The target is a DUF3325 domain-containing protein from Sphingomonadaceae.

Target sequence: MIWLWLSAAFMVTTAGVHSVLGYRRLIVPLLRSEAGPLADPLSRRIIRFAWHATSVLMLISAAAVAWPGTSPSLLTVVGAAWLATGLVNAAYTRGRHIAWPALSGAGIFALIGALANP

Starting binder sequence: SVEAAERKIEIVKTIIKAFKKAIENDKEQLKVLKEEKEEEGVDNEEEIEDIETNIKVLKIIIKLLKLALKEFKEEKKKAEAEAAAAQ

Folding the sequences together gives this model.
Amino acid sequence: MIWLWLSAAFMVTTAGVHSVLGYRRLIVPLLRSEAGPLADPLSRRIIRFAWHATSVLMLISAAAVAWPGTSPSLLTVVGAAWLATGLVNAAYTRGRHIAWPALSGAGIFALIGALANP
Amino acid sequence: SVEAAERKIEIVKTIIKAFKKAIENDKEQLKVLKEEKEEEGVDNEEEIEDIETNIKVLKIIIKLLKLALKEFKEEKKKAEAEAAAAQ
Repeated sequence: MIWLWLSAAFMVTTAGVHSVLGYRRLIVPLLRSEAGPLADPLSRRIIRFAWHATSVLMLISAAAVAWPGTSPSLLTVVGAAWLATGLVNAAYTRGRHIAWPALSGAGIFALIGALANP
Repeated sequence: SVEAAERKIEIVKTIIKAFKKAIENDKEQLKVLKEEKEEEGVDNEEEIEDIETNIKVLKIIIKLLKLALKEFKEEKKKAEAEAAAAQ
């Protein structure tokens, strides 16, 4: 149980960093450029929405791993997906992006929770 | 079972080793970034802060993994006692 709460904490933190820091560092300057398709205001609103919607999906993962009675098989699938995402992020960014340890931690502790409660 | 607990222990030890290596790699990158900032005047303070944060998070993860390792070692001791009592 504690390991699943830790996984959810990493997921919530990732969502917050994604919608606050990621949004401010990447999305705001991108939208301000108005380059190409971004000259269209509807396109800018869609990208803003989609960026934050990704954070909502992360929160759904957190609810799933913290939910009492979630099966160890589902915890393993969710944990593996988050770990793979963290490792791909680390490889793609050569370890320089701030997200990969939190993504990997979220995955690892979901997997540990599944191991502890098979 | 004793075997199941032993396998969990080995998995966690392997993960700890991998994260310790990731910290070593991050420390090497940090050294390079600081030299580039000092000697070449590269504006890379944000990258330095991100790597320092990554190292801090990895250390927290390792500390938590060591607690998981302790839990699985206690599971092994319990399984050994149960096996002995059954004989």

All structures here are computer models, and all effects on binding are predicted from them rather than measured.

## Trial 1: L67A

Before L67A goes on the order sheet, is it predicted to hurt binding? No, it is essentially neutral. On the binder's second helix, leucine and alanine alike only graze target W3, so there seems little to lose. The starting design remains the baseline, the best design so far.

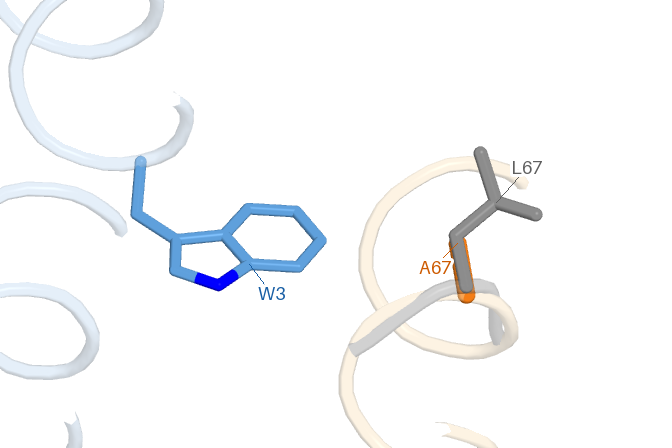
L67A beside target W3, with the old side chain gray, the new one orange and target residues blue. Only one of the repeated predictions is pictured each time, with dashes for its possible hydrogen bonds; the text goes by what most predictions agree on, which may be fewer bonds.

## Trial 2: F72E

How does F72E fare against the baseline? It is predicted to fare far worse and is dropped. Binder F72, on helix 2, rests against target I112 and A116. The variant cannot be placed reliably on the target, so its contacts are unknown, but a charged glutamate probably suits this nonpolar patch poorly.

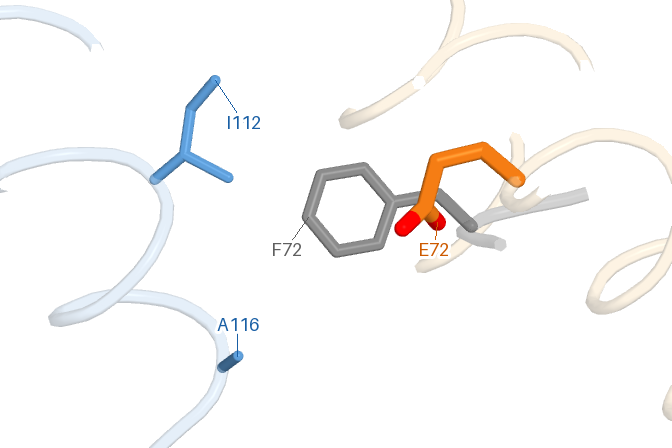
F72E with target I112 and A116.

## Trial 3: A68E

Does A68E give the target a stronger partner than the baseline? No, a far weaker one is predicted, so alanine stays. Binder A68, on helix 2, sits against target W3 and I112. The variant yields no trustworthy binding arrangement; plausibly, glutamate is too large and too polar for that spot.

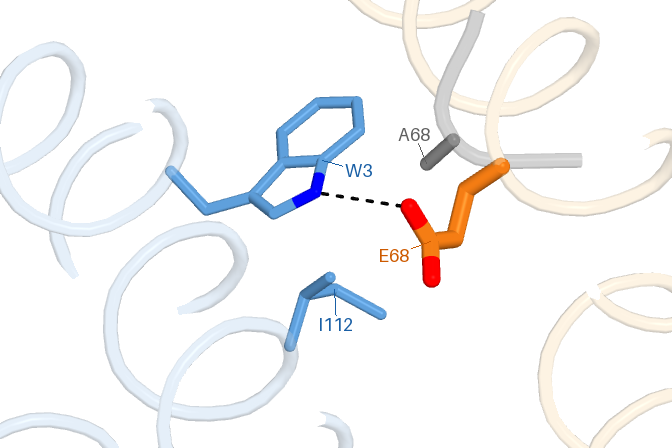
A68E with target W3 and I112.

## Trial 4: A22E, I51V and L67A

Would A22E, I51V and L67A together hurt binding? Yes, predicted binding suffers greatly, and the set is discarded. In the baseline, A22 on helix 1 meets target W100, while on helix 2, I51 meets target R96 and L67 skims target W3. The variant's placement is too uncertain to give new contacts. L67A is neutral alone, so suspicion falls on the other two, perhaps on the new charge beside target W100, but neither is isolated.

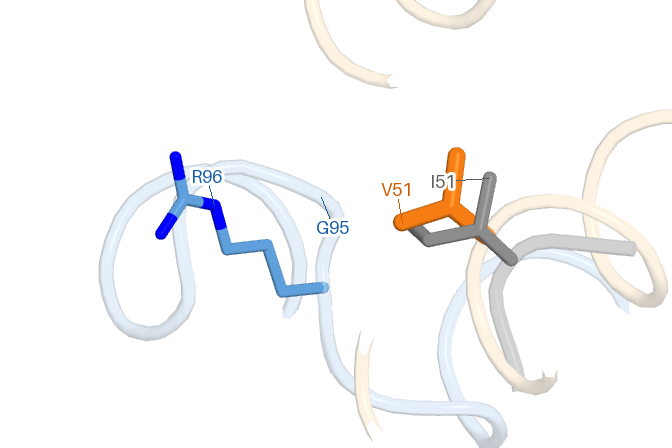
I51V with target G95 and R96.

## Trial 5: E71V

How does E71V compare with the baseline? It fares worse in the prediction and is not kept. Binder E71, on helix 2, lies against target W3 and hydrogen-bonds to it. Valine preserves the touch but has no side-chain oxygen to accept the bond, which may explain the decline. Farther away, binder D50 also loses contact with target I98.

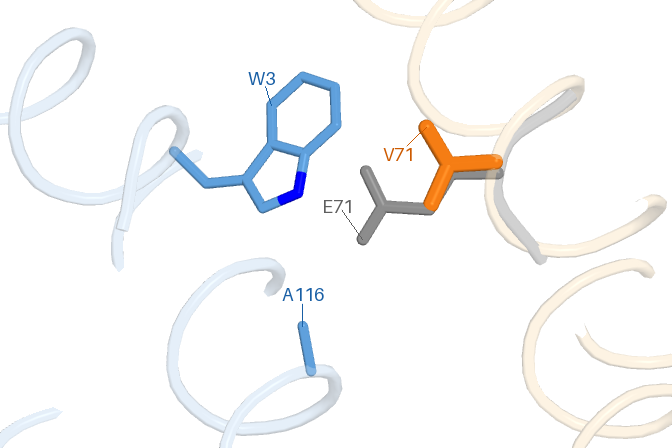
E71V with target W3 and A116.

## Trial 6: I11L, D26L and I61W

Do I11L, D26L and I61W make a stronger partner? No, a roughly equivalent one is predicted, and the baseline stands. On helix 1, position 11 still only brushes target L115, while position 26 goes from grazing target G95 and W100 to resting on G95. On helix 2, W61 retains isoleucine's contacts with target F10 and F109, adds P101 and G105, and hydrogen-bonds to the P101 backbone. Binder K8 gains packing against target L115, and binder F19 loses target S104. The added contacts bring no evident net benefit.

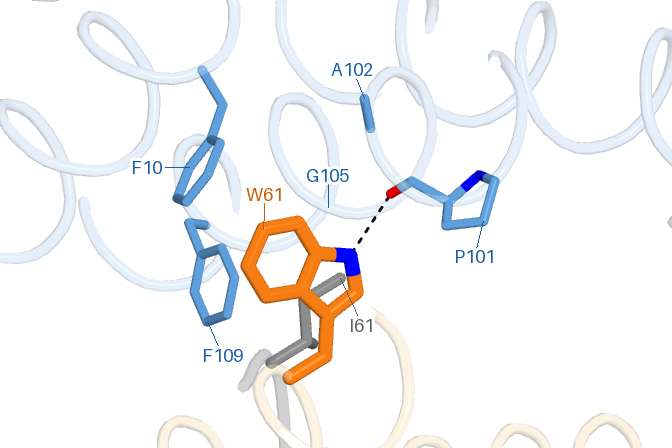
I61W with target F10, P101, A102, G105 and F109.

## Trial 7: V57T

Is there a binding penalty for ordering V57T? No, it is actually predicted to help, and it enters the baseline. Threonine resembles valine in shape but replaces a methyl with a hydroxyl. Both press against target P101 from helix 2, and the only other change is that binder F19 loses target S104. These contacts do not explain the gain.

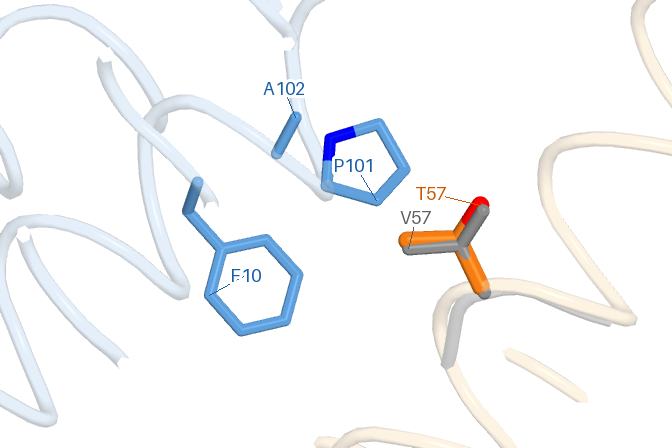
V57T with target F10, P101 and A102.

## Trial 8: Q29E, E46Y and L67F

How does a variant with Q29E, E46Y and L67F fare? Its computed binding is worse, so none carries forward. On helix 1, Q29 hydrogen-bonds to target R96 and the backbone of R94; E29 has a salt bridge to R96 instead. On helix 2, Y46 stays against target R25 but lacks glutamate's salt bridge. F67 settles onto target W3, which leucine only grazes, while binder E71 loses both its packing and its hydrogen bond there. The lost polar contacts may outweigh the gains, though no single edit can be blamed.

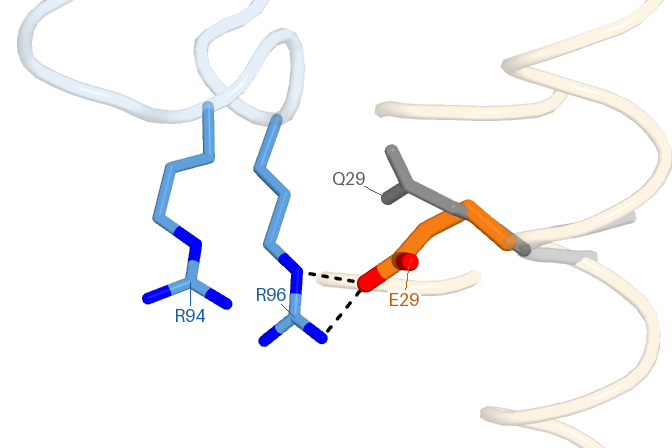
Q29E with target R94 and R96.

## Trial 9: I9V, A22F and I51V

Could I9V, A22F and I51V give the target a stronger partner? Yes, a stronger one is predicted, and all three join V57T in the baseline. Position 9, on helix 1, has no consistent target contact either way. F22 reaches target L87 as well as the W100 that alanine touches, and V51 keeps isoleucine's contact with target R96. Binder L33 and E47 now also lean on R96, and binder N54 on target I98, while binder Q29 loses its bond to the target R94 backbone. Wider nonpolar coverage by F22 is a possible reason, but the credit belongs to the set.

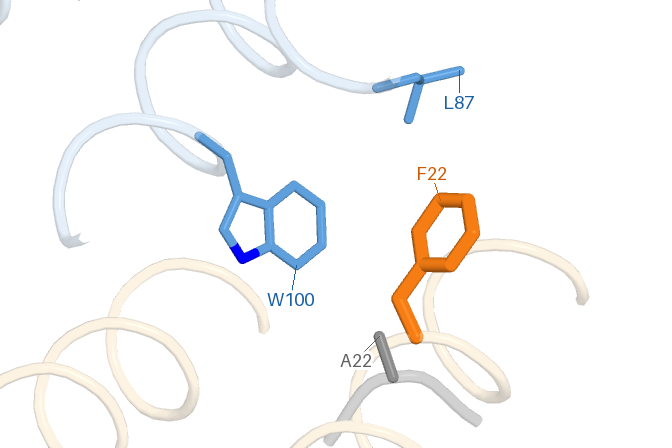
A22F with target L87 and W100.

## Trial 10: N54S

Before N54S is ordered, should we expect it to hurt binding? Yes, predicted binding suffers badly, so asparagine stays. From helix 2, N54 hydrogen-bonds to the backbone of target loop residues G95 and H97 and nestles against I98 and P101. The shorter serine makes only glancing contact with target W100 and P101, and probably cannot reach the loop. Binder E47 and L64 also lose packing against target R96 and F10, respectively, although binder Q29 regains its bond to target R94.

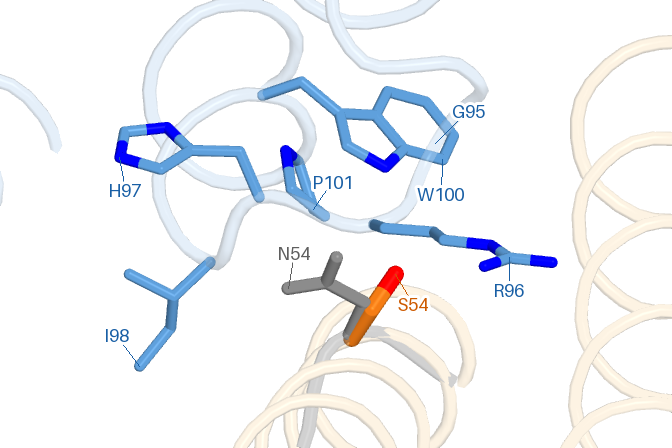
N54S with target G95, R96, H97, I98, W100 and P101.

## Trial 11: N25D, L65A and A83E

How do N25D, L65A and A83E together compare with the baseline? They are predicted to fare about equally and are not adopted. Binder positions 25, on helix 1, and 83, on helix 2, make no lasting target contact before or after. Shortening L65, on helix 2, leaves only a light touch on target F109, and binder L64 loses target F10. Those contacts appear dispensable here.

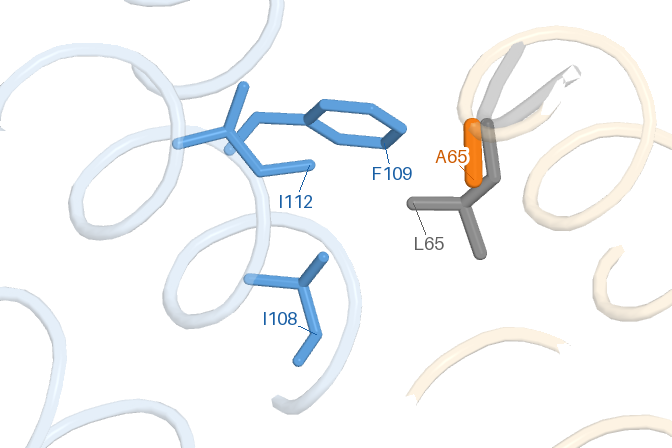
L65A with target I108, F109 and I112.

## Trial 12: E46A, I61L and F72Y

Is the binder a stronger partner with E46A, I61L and F72Y? No, it is predicted to be far weaker, and the baseline holds. A46 gives up both packing and the salt bridge with target R25. L61 keeps target F10, G105 and F109 and adds P101. F72, which in this baseline lies against target L115 and A116, becomes a tyrosine that instead hydrogen-bonds to the target I112 backbone. Binder I11 also loses target L115. The losses at positions 46 and 72 are plausible causes, but the trial cannot separate the edits.

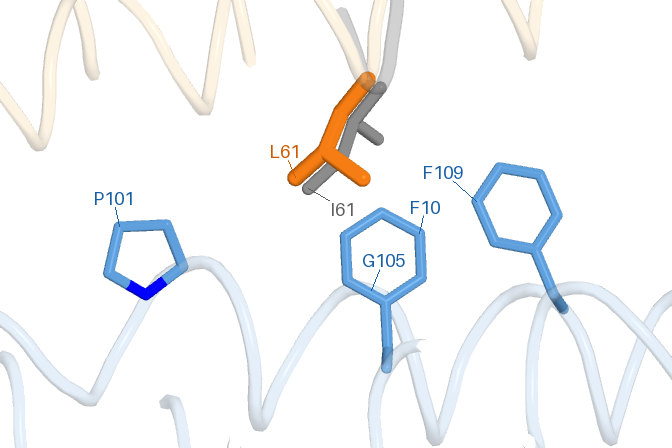
I61L with target F10, P101, G105 and F109.

## Trial 13: E10S, E52K and L67A

Would adding E10S, E52K and L67A to the order harm binding? No, the predicted effect is essentially neutral, and the baseline is unchanged. Binder positions 10, on helix 1, and 52, on helix 2, have no regular target contact in either form. Position 67 again just skims target W3 with either side chain, in keeping with trial 1.

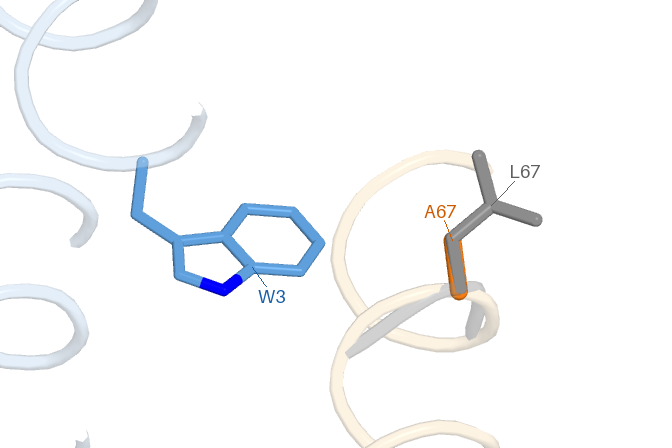
L67A with target W3.

## Trial 14: F22A, D26S and L64G

Briefly, how does the F22A, D26S and L64G variant fare? About equally, by prediction, so it does not replace the baseline. A22 keeps target W100 but loses L87, and S26 gives up faint contacts with target G95 and W100. Where L64, on helix 2, covers target L6, F10 and F109, glycine merely brushes W3 and F109.

Elsewhere, binder Q29 shifts its hydrogen bond from target R96 to the R94 backbone, binder L33 and V51 leave R96, and binder L67 settles against target W3. The contacts do not readily explain why so much loss is tolerated, and the result cautions against crediting F22 alone for trial 9.

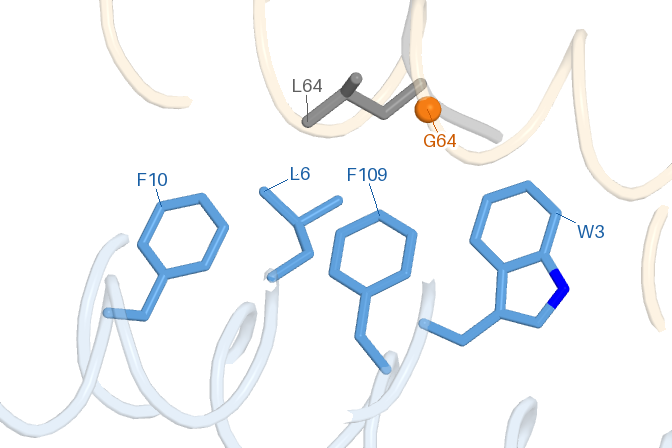
L64G with target W3, L6, F10 and F109.

## Trial 15: A18V

Does A18V offer the target a stronger partner? No, an equivalent one is expected, and alanine stays. Neither side chain at this helix 1 position consistently reaches the target, so valine's extra bulk probably adds nothing to the interface.

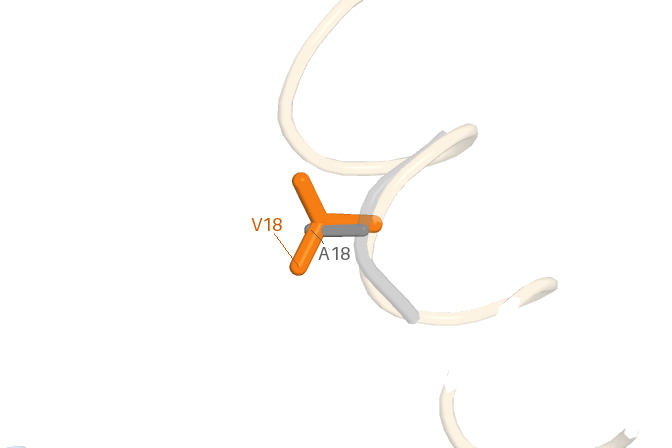
A18V, with no target residue near enough to be drawn.

## Trial 16: I61M

Before I61M goes on the order sheet, does it hurt binding? Yes, predicted binding suffers, and the edit is dropped. Binder I61 contacts target F10, G105 and F109. Methionine exchanges F109 for P101, and binder L64 loses target F10. Losing F109 may matter, as may the cost of ordering a more flexible side chain. Tryptophan and leucine both retain F109, but they are tried only alongside other edits and cannot settle the question.

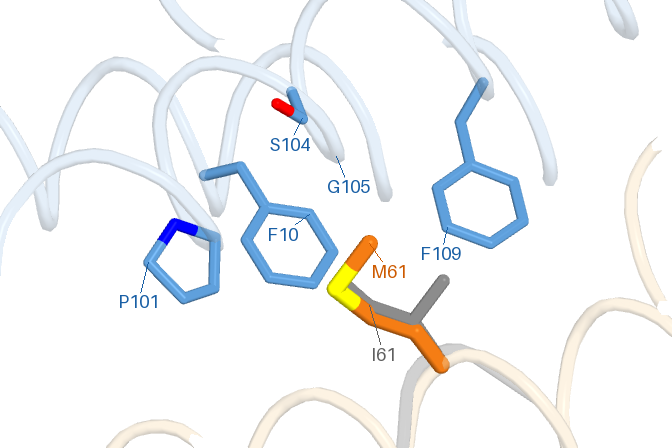
I61M with target F10, P101, S104, G105 and F109.

## What the target wants

The best design carries I9V, A22F, I51V and V57T. It is predicted to bind far better than the start, with a confidently modelled interface.

Final binder sequence: SVEAAERKVEIVKTIIKAFKKFIENDKEQLKVLKEEKEEEGVDNEEEIEDVETNIKTLKIIIKLLKLALKEFKEEKKKAEAEAAAAQ

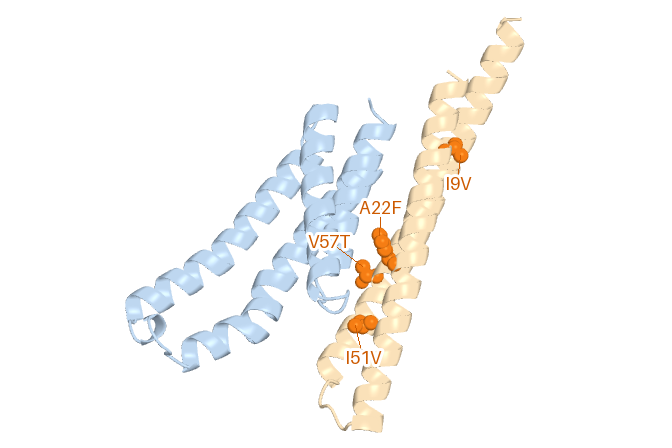
The whole final complex, with the target pale blue, the binder pale orange and side chains that differ from the start as orange spheres.

The clearest preferences lie along binder helix 2. The predictions favor asparagine at 54 to bond with the backbone of target G95 and H97, and threonine over valine at 57 beside target P101. They favor isoleucine over methionine at 61 against target F10 and F109, a small alanine at 68 against target W3 and I112, and phenylalanine at 72 against target L115 and A116. Glutamate is preferred to valine at 71, although its hydrogen bond to target W3 is absent from the final model.

Less certain, because they come from combined edits, are preferences for an acidic residue at binder 46 facing target R25, glutamine at 29 and valine at 51 near target R96, and a nonpolar residue at 22 against target W100. Binder positions 64, 65 and 67 tolerate smaller side chains in the neutral variants tried.

The predictions argue most strongly against shortening binder N54 to serine or putting glutamate into the nonpolar sites at 68 and 72, and they do not reward extra contacts for their own sake.